Researcher: The target is a STAS/SEC14 domain-containing protein from Bacillaceae.

Target sequence: MIKFKTNNIENVIEIEVEGAIMEQDIKDFEHYFEEKKAEQGKINLLMVLNGVRYSTKGLIEDFKFDKNHWDDFNKIAVVSDKKWIEFGTKVMEIFPKVEVEHFNKDEREKALAWLQ

Starting minibinder sequence: GVEEFEAGTDELLKFLDGLLKELKKKRAAGKDSSREAPDVALQVLKFLIWLNQTADDLLAAAKDDPEARKRVKEIQDKGSKRAFEIAFKVVSN

Backbone model:
């Protein structure tokens, strides 16, 4: 499930991810993302991950989204307490087209500051 | 179940193979592949996470079923082997 969070920061999209990511979750996020991209150009993203599981179809849609939109991101802050997510974020730093940084669960405000 | 795990693994690997094919096509043409290489690497990572999480769930559900456990591990091994082959081809240009 992907929840869109309202915040007072105009140039940051904030989402919270919990449990299973279904195909429709990715389609809903893509619709929202494209509206914001049309208004703002490149997107800064705050992702709060409370546990991530993909359905097969959800992962396929996530693959398609990433393929189509990788160049549309500026900064991505990932807030998580999962070690494998931290490792994956560090791996993505090898590919420098998008700035990706990991933050612990108690560091959400630090993540927001980094995105501004 | 186990049958859905195998079908899902095959479907996801087919998508990863498609991404690798696009990368190889650009490399063979001498074109810039700086976008495709990290995309393939990221999707391989996400696939491995899904593969291991799904296998763990099925193994936990099949504690007293040696045949099911064996089948789950076979599917997991197949997926892991192909994922590492794809990753190797991404880094070897």
């Amino acid at each position: 499930m992907i929840k869109f969070k309202t915040n007072n920061i105009e140039n940051v999209i904030e989402i919270e991810v919990e449990g299973a990511i279904m195909e429709q979750d990715i389609k809903d996020f893509e619709h929202y993302f494209e509206e914001k991209k049309a208004e703002q150009g490149k997107i800064n993203l705050l992702m709060v991950l409370n546990g991530v599981r993909y359905s097969t179809k959800g992962l396929i849609e996530d693959f398609k989204f990433d393929k189509n939109h990788w160049d549309d991101f500026n900064k991505i802050a990932v807030v998580s307490d999962k070690k494998w997510i931290e490792f994956g974020t560090k791996v993505m730093e090898i590919f420098p087209k998008v700035e990706v940084e990991h933050f612990n669960k108690d560091e959400r405000e630090k993540a927001l500051a980094w995105l501004q | 179940g186990v049958e859905e795990f195998e079908a899902g693994t095959d479907e996801l690997l087919k998508f990863l193979d498609g991404l690798l094919k696009e990368l190889k096509k650009k490399r063979a043409a001498g074109k810039d592949s700086s976008r495709e290489a990290p995309d393939v690497a990221l999707q391989v990572l996400k696939f491995l996470i899904w593969l291991n999480q799904t296998a763990d769930d099925l193994l936990a559900a099949a504690k007293d079923d040696p045949e099911a456990r064996k089948r789950v591990k076979e599917i997991q091994d197949k997926g892991s082997k192909r994922a590492f082959e794809i990753a190797f081809k991404v880094v070897s240009n």

Modeller: Every structure and binding effect discussed here is a prediction, and nothing has been measured.

Researcher: The first design is L19E/L42V. In the binder's first helix, L19 rests against target K67; in its second, L42 touches target W70 and M92. What happens?

Modeller: Predicted affinity is essentially unchanged, so the starting design remains the incumbent. E19 forms a salt bridge with K67, and V42 keeps the leucine's partners. Binder Q43 loses its hydrogen bond to target D66, however, and binder D39 sits near that same negative charge, so gains and losses may cancel.

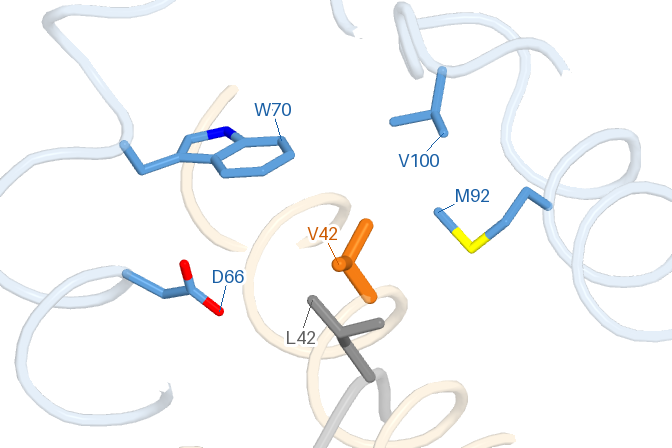
L42V among target D66, W70, M92 and V100, with the old side chain gray, the new one orange and target residues blue. The close-ups each come from a single predicted structure, whose polar contacts are dashed; only those that persist from model to model count as bonds in the text.

Researcher: What about L19S alone, replacing the leucine beside target K67?

Modeller: The predicted effect is positive, and this becomes the incumbent. Serine hardly reaches K67, while binder K46 gains contact with target F63 and binder Q43 lets go of target D66. A small polar residue may suit the lysine's surroundings better than leucine, though the contacts offer no clear explanation.

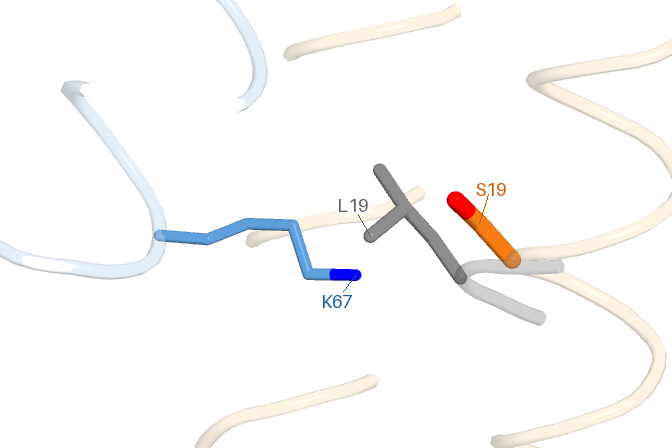
L19S beside target K67.

Researcher: Next is R35E/Q43P. R35, in a binder loop, forms a salt bridge with target D71, and Q43, in the second helix, touches target F63.

Modeller: The pair is disfavored by the calculation and is dropped. E35 finds a new salt bridge with target K97, and P43 still touches F63. Proline lacks the backbone hydrogen that a helix uses for bonding, so it is a plausible cause, but the charge reversal could also contribute.

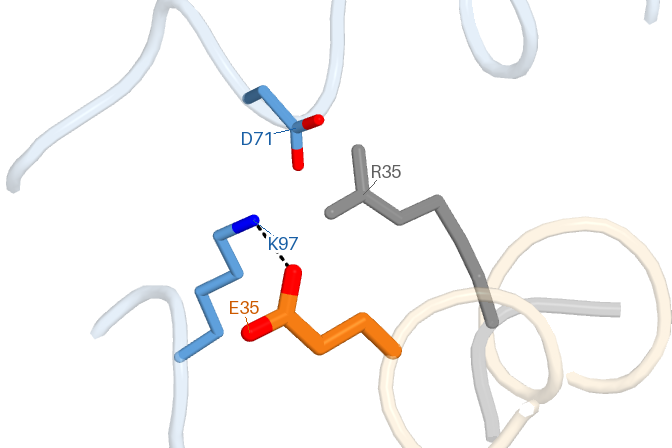
R35E with target D71 and K97.

Researcher: How does L12R fare? That first-helix leucine lies against target T56, L59 and I60.

Modeller: Predicted affinity is far lower, and the incumbent stays. The calculation cannot place this binder reliably, so there are no new contacts to interpret. Most likely, a long charged side chain is costly to bury in the largely hydrophobic patch that leucine occupies.

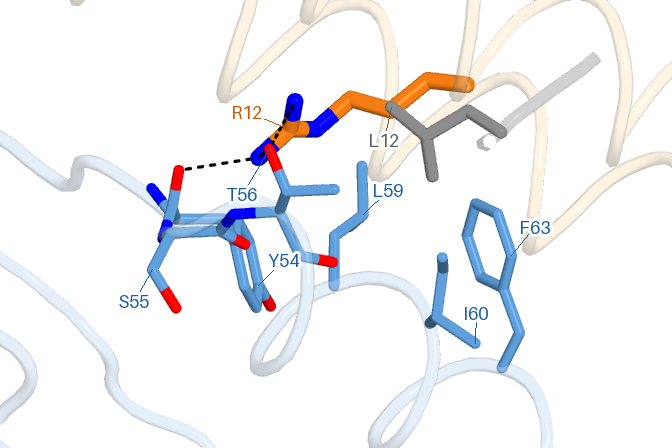
L12R with nearby target residues, including T56, L59, I60 and F63.

Researcher: D39W/L42I changes the second helix. In the incumbent, D39 touches target K67, and L42 touches target D66.

Modeller: There is little predicted change, and neither mutation is kept. W39 spreads across D66 and K67, while I42 meets target M92. Elsewhere the binder gains some contacts, but its F15 loses target I60. A larger side chain evidently need not make a better interface.

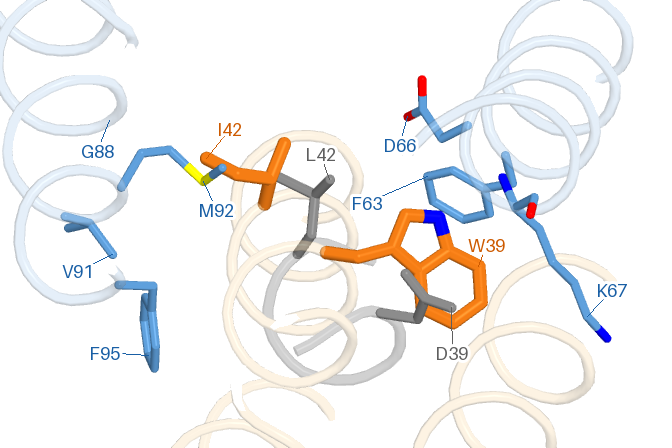
D39W/L42I near target residues including D66, K67 and M92.

Researcher: And R35M/P38Y? R35 pairs with target D71, and P38, early in the second helix, rests on target F95.

Modeller: The calculation has no real preference, so the incumbent stands. M35 lies against target W70 and K97, and Y38 reaches target M92 as well as F95. Either the added packing compensates for the lost salt bridge, or that bridge contributes little.

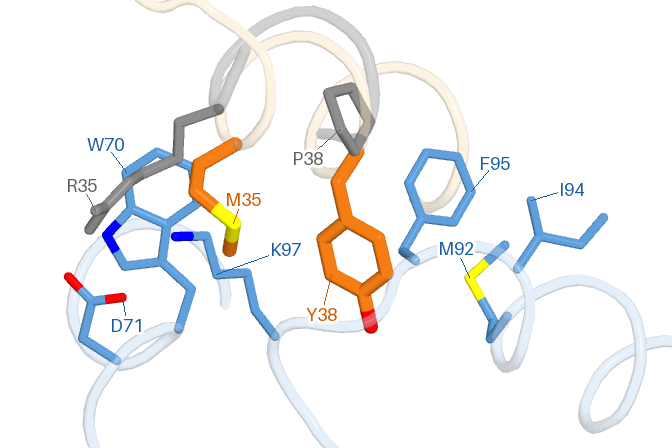
R35M/P38Y near target residues including W70, D71, M92, F95 and K97.

Researcher: What does L42F do by itself, in place of the leucine touching target D66?

Modeller: The predicted effect is neutral, and leucine stays. The ring contacts target W70 and M92, while binder K46 loses target F63. Together with the valine and isoleucine designs, this suggests that position 42 accepts hydrophobic side chains of quite different shapes.

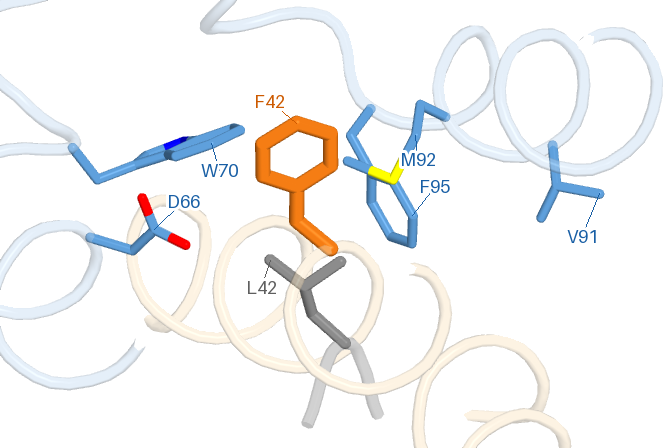
L42F with target D66, W70, V91, M92 and F95.

Researcher: L16F/I49V changes both helices. L16 sits against target F63, and I49 against target W84.

Modeller: This combination is predicted to weaken binding and is set aside. Both new residues keep their partners, but binder F15 loses target K64. The bulkier F16 may disturb its neighbor, although this design cannot separate that from the effect of shortening residue 49.

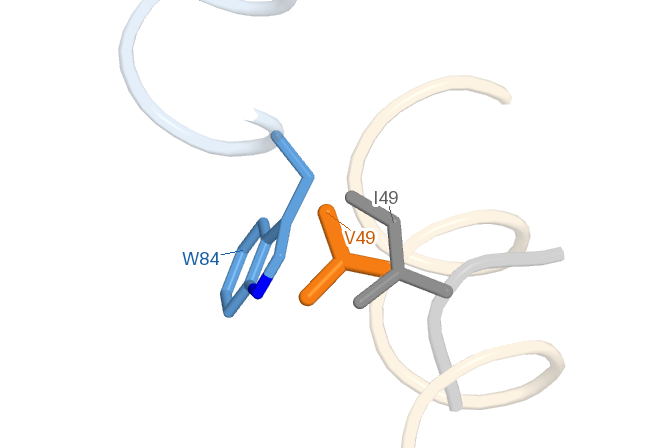
I49V beside target W84.

Researcher: Now R35K/K46F. R35 pairs with target D71. K46, in the second helix, lies along target L59 and F63 and forms salt bridges with target D62 and D66.

Modeller: The predicted effect is negative, so the incumbent holds. K35 preserves the bridge to D71, whereas F46 only grazes its surroundings. That makes K46F the likelier cause: lysine offers a hydrocarbon stem to the nonpolar residues and a positive tip to the aspartates, and phenylalanine cannot do both.

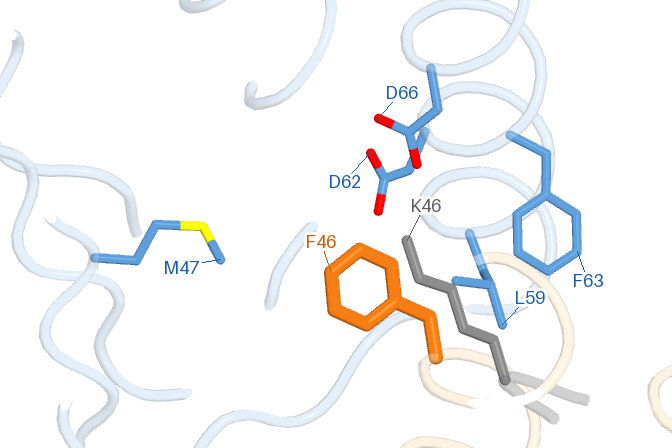
K46F with target M47, L59, D62, F63 and D66.

Researcher: What about R35Y/P38S, again replacing the binder residues that meet target D71 and F95?

Modeller: Predicted affinity stays about level, and the pair is not adopted. Y35 contacts target W70 and D71, and S38 touches W70. Binder S19 gains a hydrogen bond and binder D39 a salt bridge, both to target K67. This edge of the interface seems able to rearrange with little net effect.

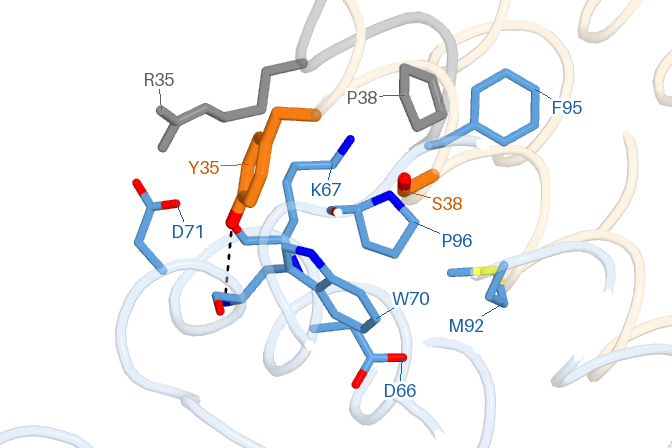
R35Y/P38S near target residues including K67, W70, D71 and F95.

Researcher: Q43S/I49G shrinks second-helix residues: Q43 touches target F63, and I49 touches target W84.

Modeller: It is strongly favored by the calculation and becomes the incumbent. S43 retains F63, while G49 barely meets W84. The backbone of binder L45 now hydrogen bonds to W84, and binder S34 gains a hydrogen bond to target K97. Removing bulk may let the helix settle against the tryptophan, outweighing glycine's usual cost in a helix. Neither mutation appears alone, so the credit belongs to the pair.

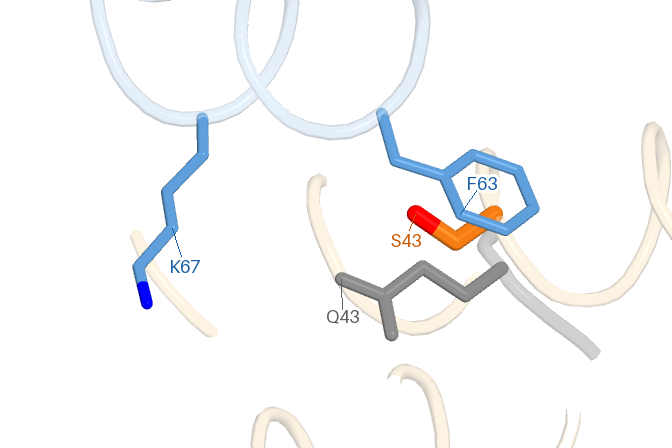
Q43S with target F63 and K67.

Researcher: Then L16V/L48N. Binder L16 touches target F63, and L48, in the second helix, now touches target W84.

Modeller: The predicted effect is negligible, leaving the incumbent in place. V16 keeps F63, but N48 has no consistent partner. Nearby contacts shift, with binder A41 moving from target F95 to I94 and binder L45 reaching target K90. The contact made by L48 looks dispensable, at least in this combination.

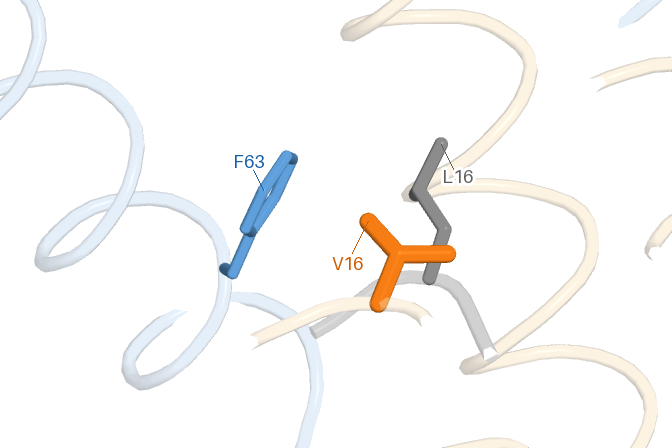
L16V beside target F63.

Researcher: How about L45G? This second-helix leucine contacts target W84, G88, V91 and M92, and its backbone hydrogen bonds to W84.

Modeller: It is predicted to weaken binding greatly and is discarded. G45 makes only a glancing contact with W84, the hydrogen bond disappears, and binder L48 loses W84 too. Leucine probably fills a hollow over G88, which has no side chain. Glycine would leave that space empty and may also loosen the helix.

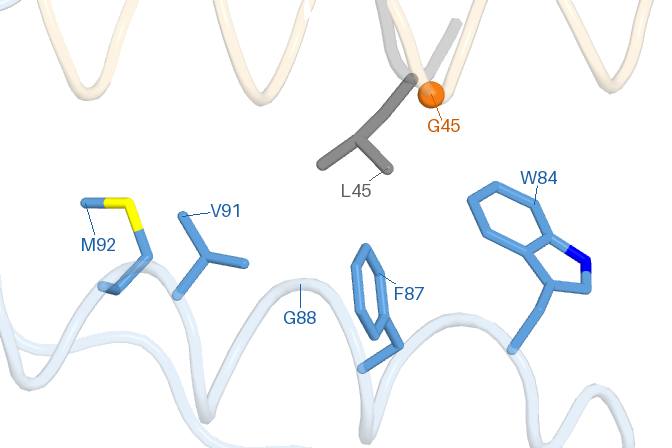
L45G with target W84, F87, G88, V91 and M92.

Researcher: Next comes F15Y/L45M. F15, in the first helix, contacts target I60, F63 and K64, while L45 occupies that site by target W84 and G88.

Modeller: The calculation strongly disfavors it, and the incumbent remains. Y15 keeps the phenylalanine's partners. M45 instead touches target F87, giving up the leucine's contacts and the backbone hydrogen bond. That points toward L45M, and suggests the site needs leucine's branched shape as well as its hydrophobicity.

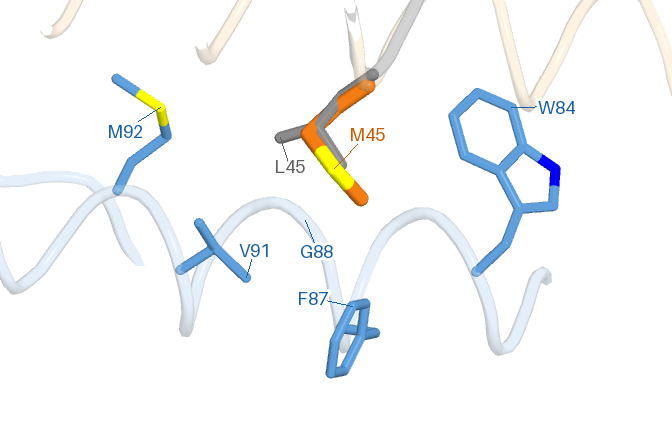
L45M with target W84, F87, G88, V91 and M92.

Researcher: And R35K/S43F? In this incumbent, R35 has a salt bridge and packing with target D71, plus a hydrogen bond to the backbone of target K67. S43 touches target F63.

Modeller: Predicted affinity is much lower, so neither is carried forward. K35 only brushes D71 and target K97. F43 touches F63, but binder L12 and L16 both lose that residue. The new ring may crowd the first helix away from F63, though the lost arginine contacts could matter too.

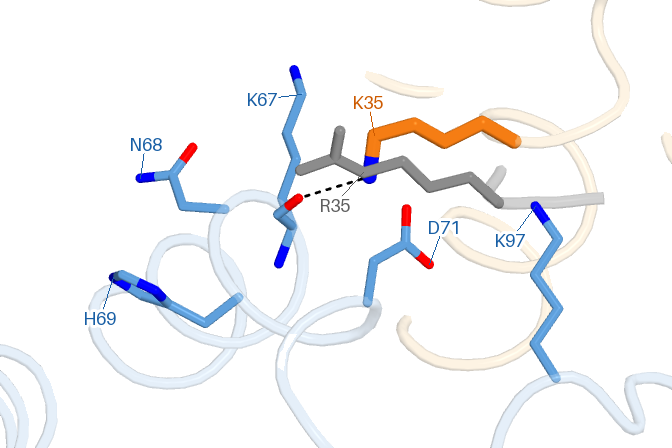
R35K with target K67, N68, H69, D71 and K97.

Researcher: What about F15Y/R35I? F15 lies against target I60, F63 and K64, and R35 holds target D71 and the K67 backbone.

Modeller: The pair is predicted to strengthen binding and becomes the incumbent. Y15 has the same partners as before, and I35 makes no lasting target contact, so the contacts do not explain the gain. It does show that the design can do without the R35 salt bridge, and it supports L45M as the main problem in the earlier F15Y pair.

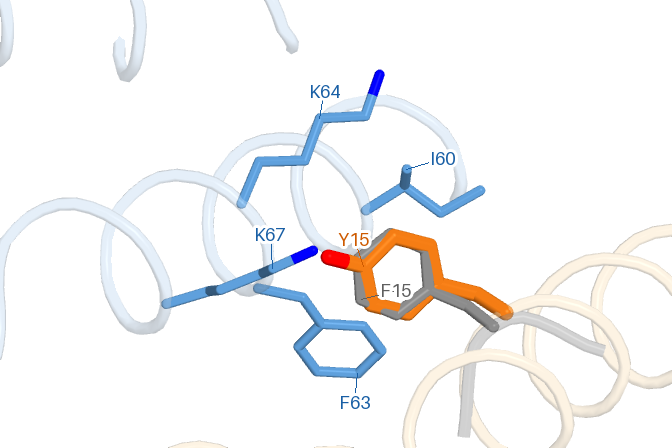
F15Y with target I60, F63, K64 and K67.

Researcher: Which design is best overall?

Modeller: That last one, carrying F15Y/L19S/R35I/Q43S/I49G. Its predicted affinity is far higher than the starting design's, and its interface is modelled with confidence.

Final sequence: GVEEFEAGTDELLKYLDGSLKELKKKRAAGKDSSIEAPDVALSVLKFLGWLNQTADDLLAAAKDDPEARKRVKEIQDKGSKRAFEIAFKVVSN

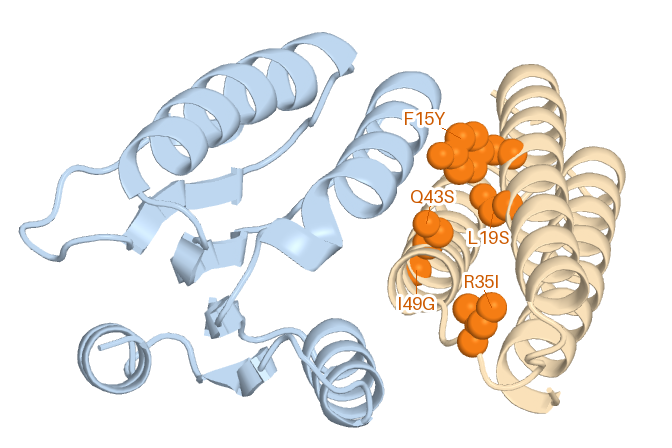
The final complex, with the target pale blue, the binder pale orange and side chains that differ from the start as orange spheres.

Researcher: So what does this target want from a binder?

Modeller: The predictions favor leucine at binder positions 12 and 45, the first against target T56, L59, I60 and F63, the second among target W84, G88, V91 and M92. They also favor keeping lysine at 46, facing target D62 and D66, and are compatible with either phenylalanine or tyrosine at 15. Binder W50 against target Y54 and L59, and binder D57 paired with target R53, appear in both the starting and final interfaces, but their importance is untested.

Around these anchors, small residues are favored: serine at 19, and serine at 43 together with glycine at 49. Position 42 accepts varied hydrophobic residues, while 35 and 38 tolerate several substitutions, and extra salt bridges near them bring no clear predicted benefit.

The calculations argue against arginine at 12 and glycine at 45. With less certainty, because these mutations come in pairs, they also argue against methionine at 45, replacing the lysine at 46, proline at 43, and bulky rings at 16 or 43 that could crowd target F63.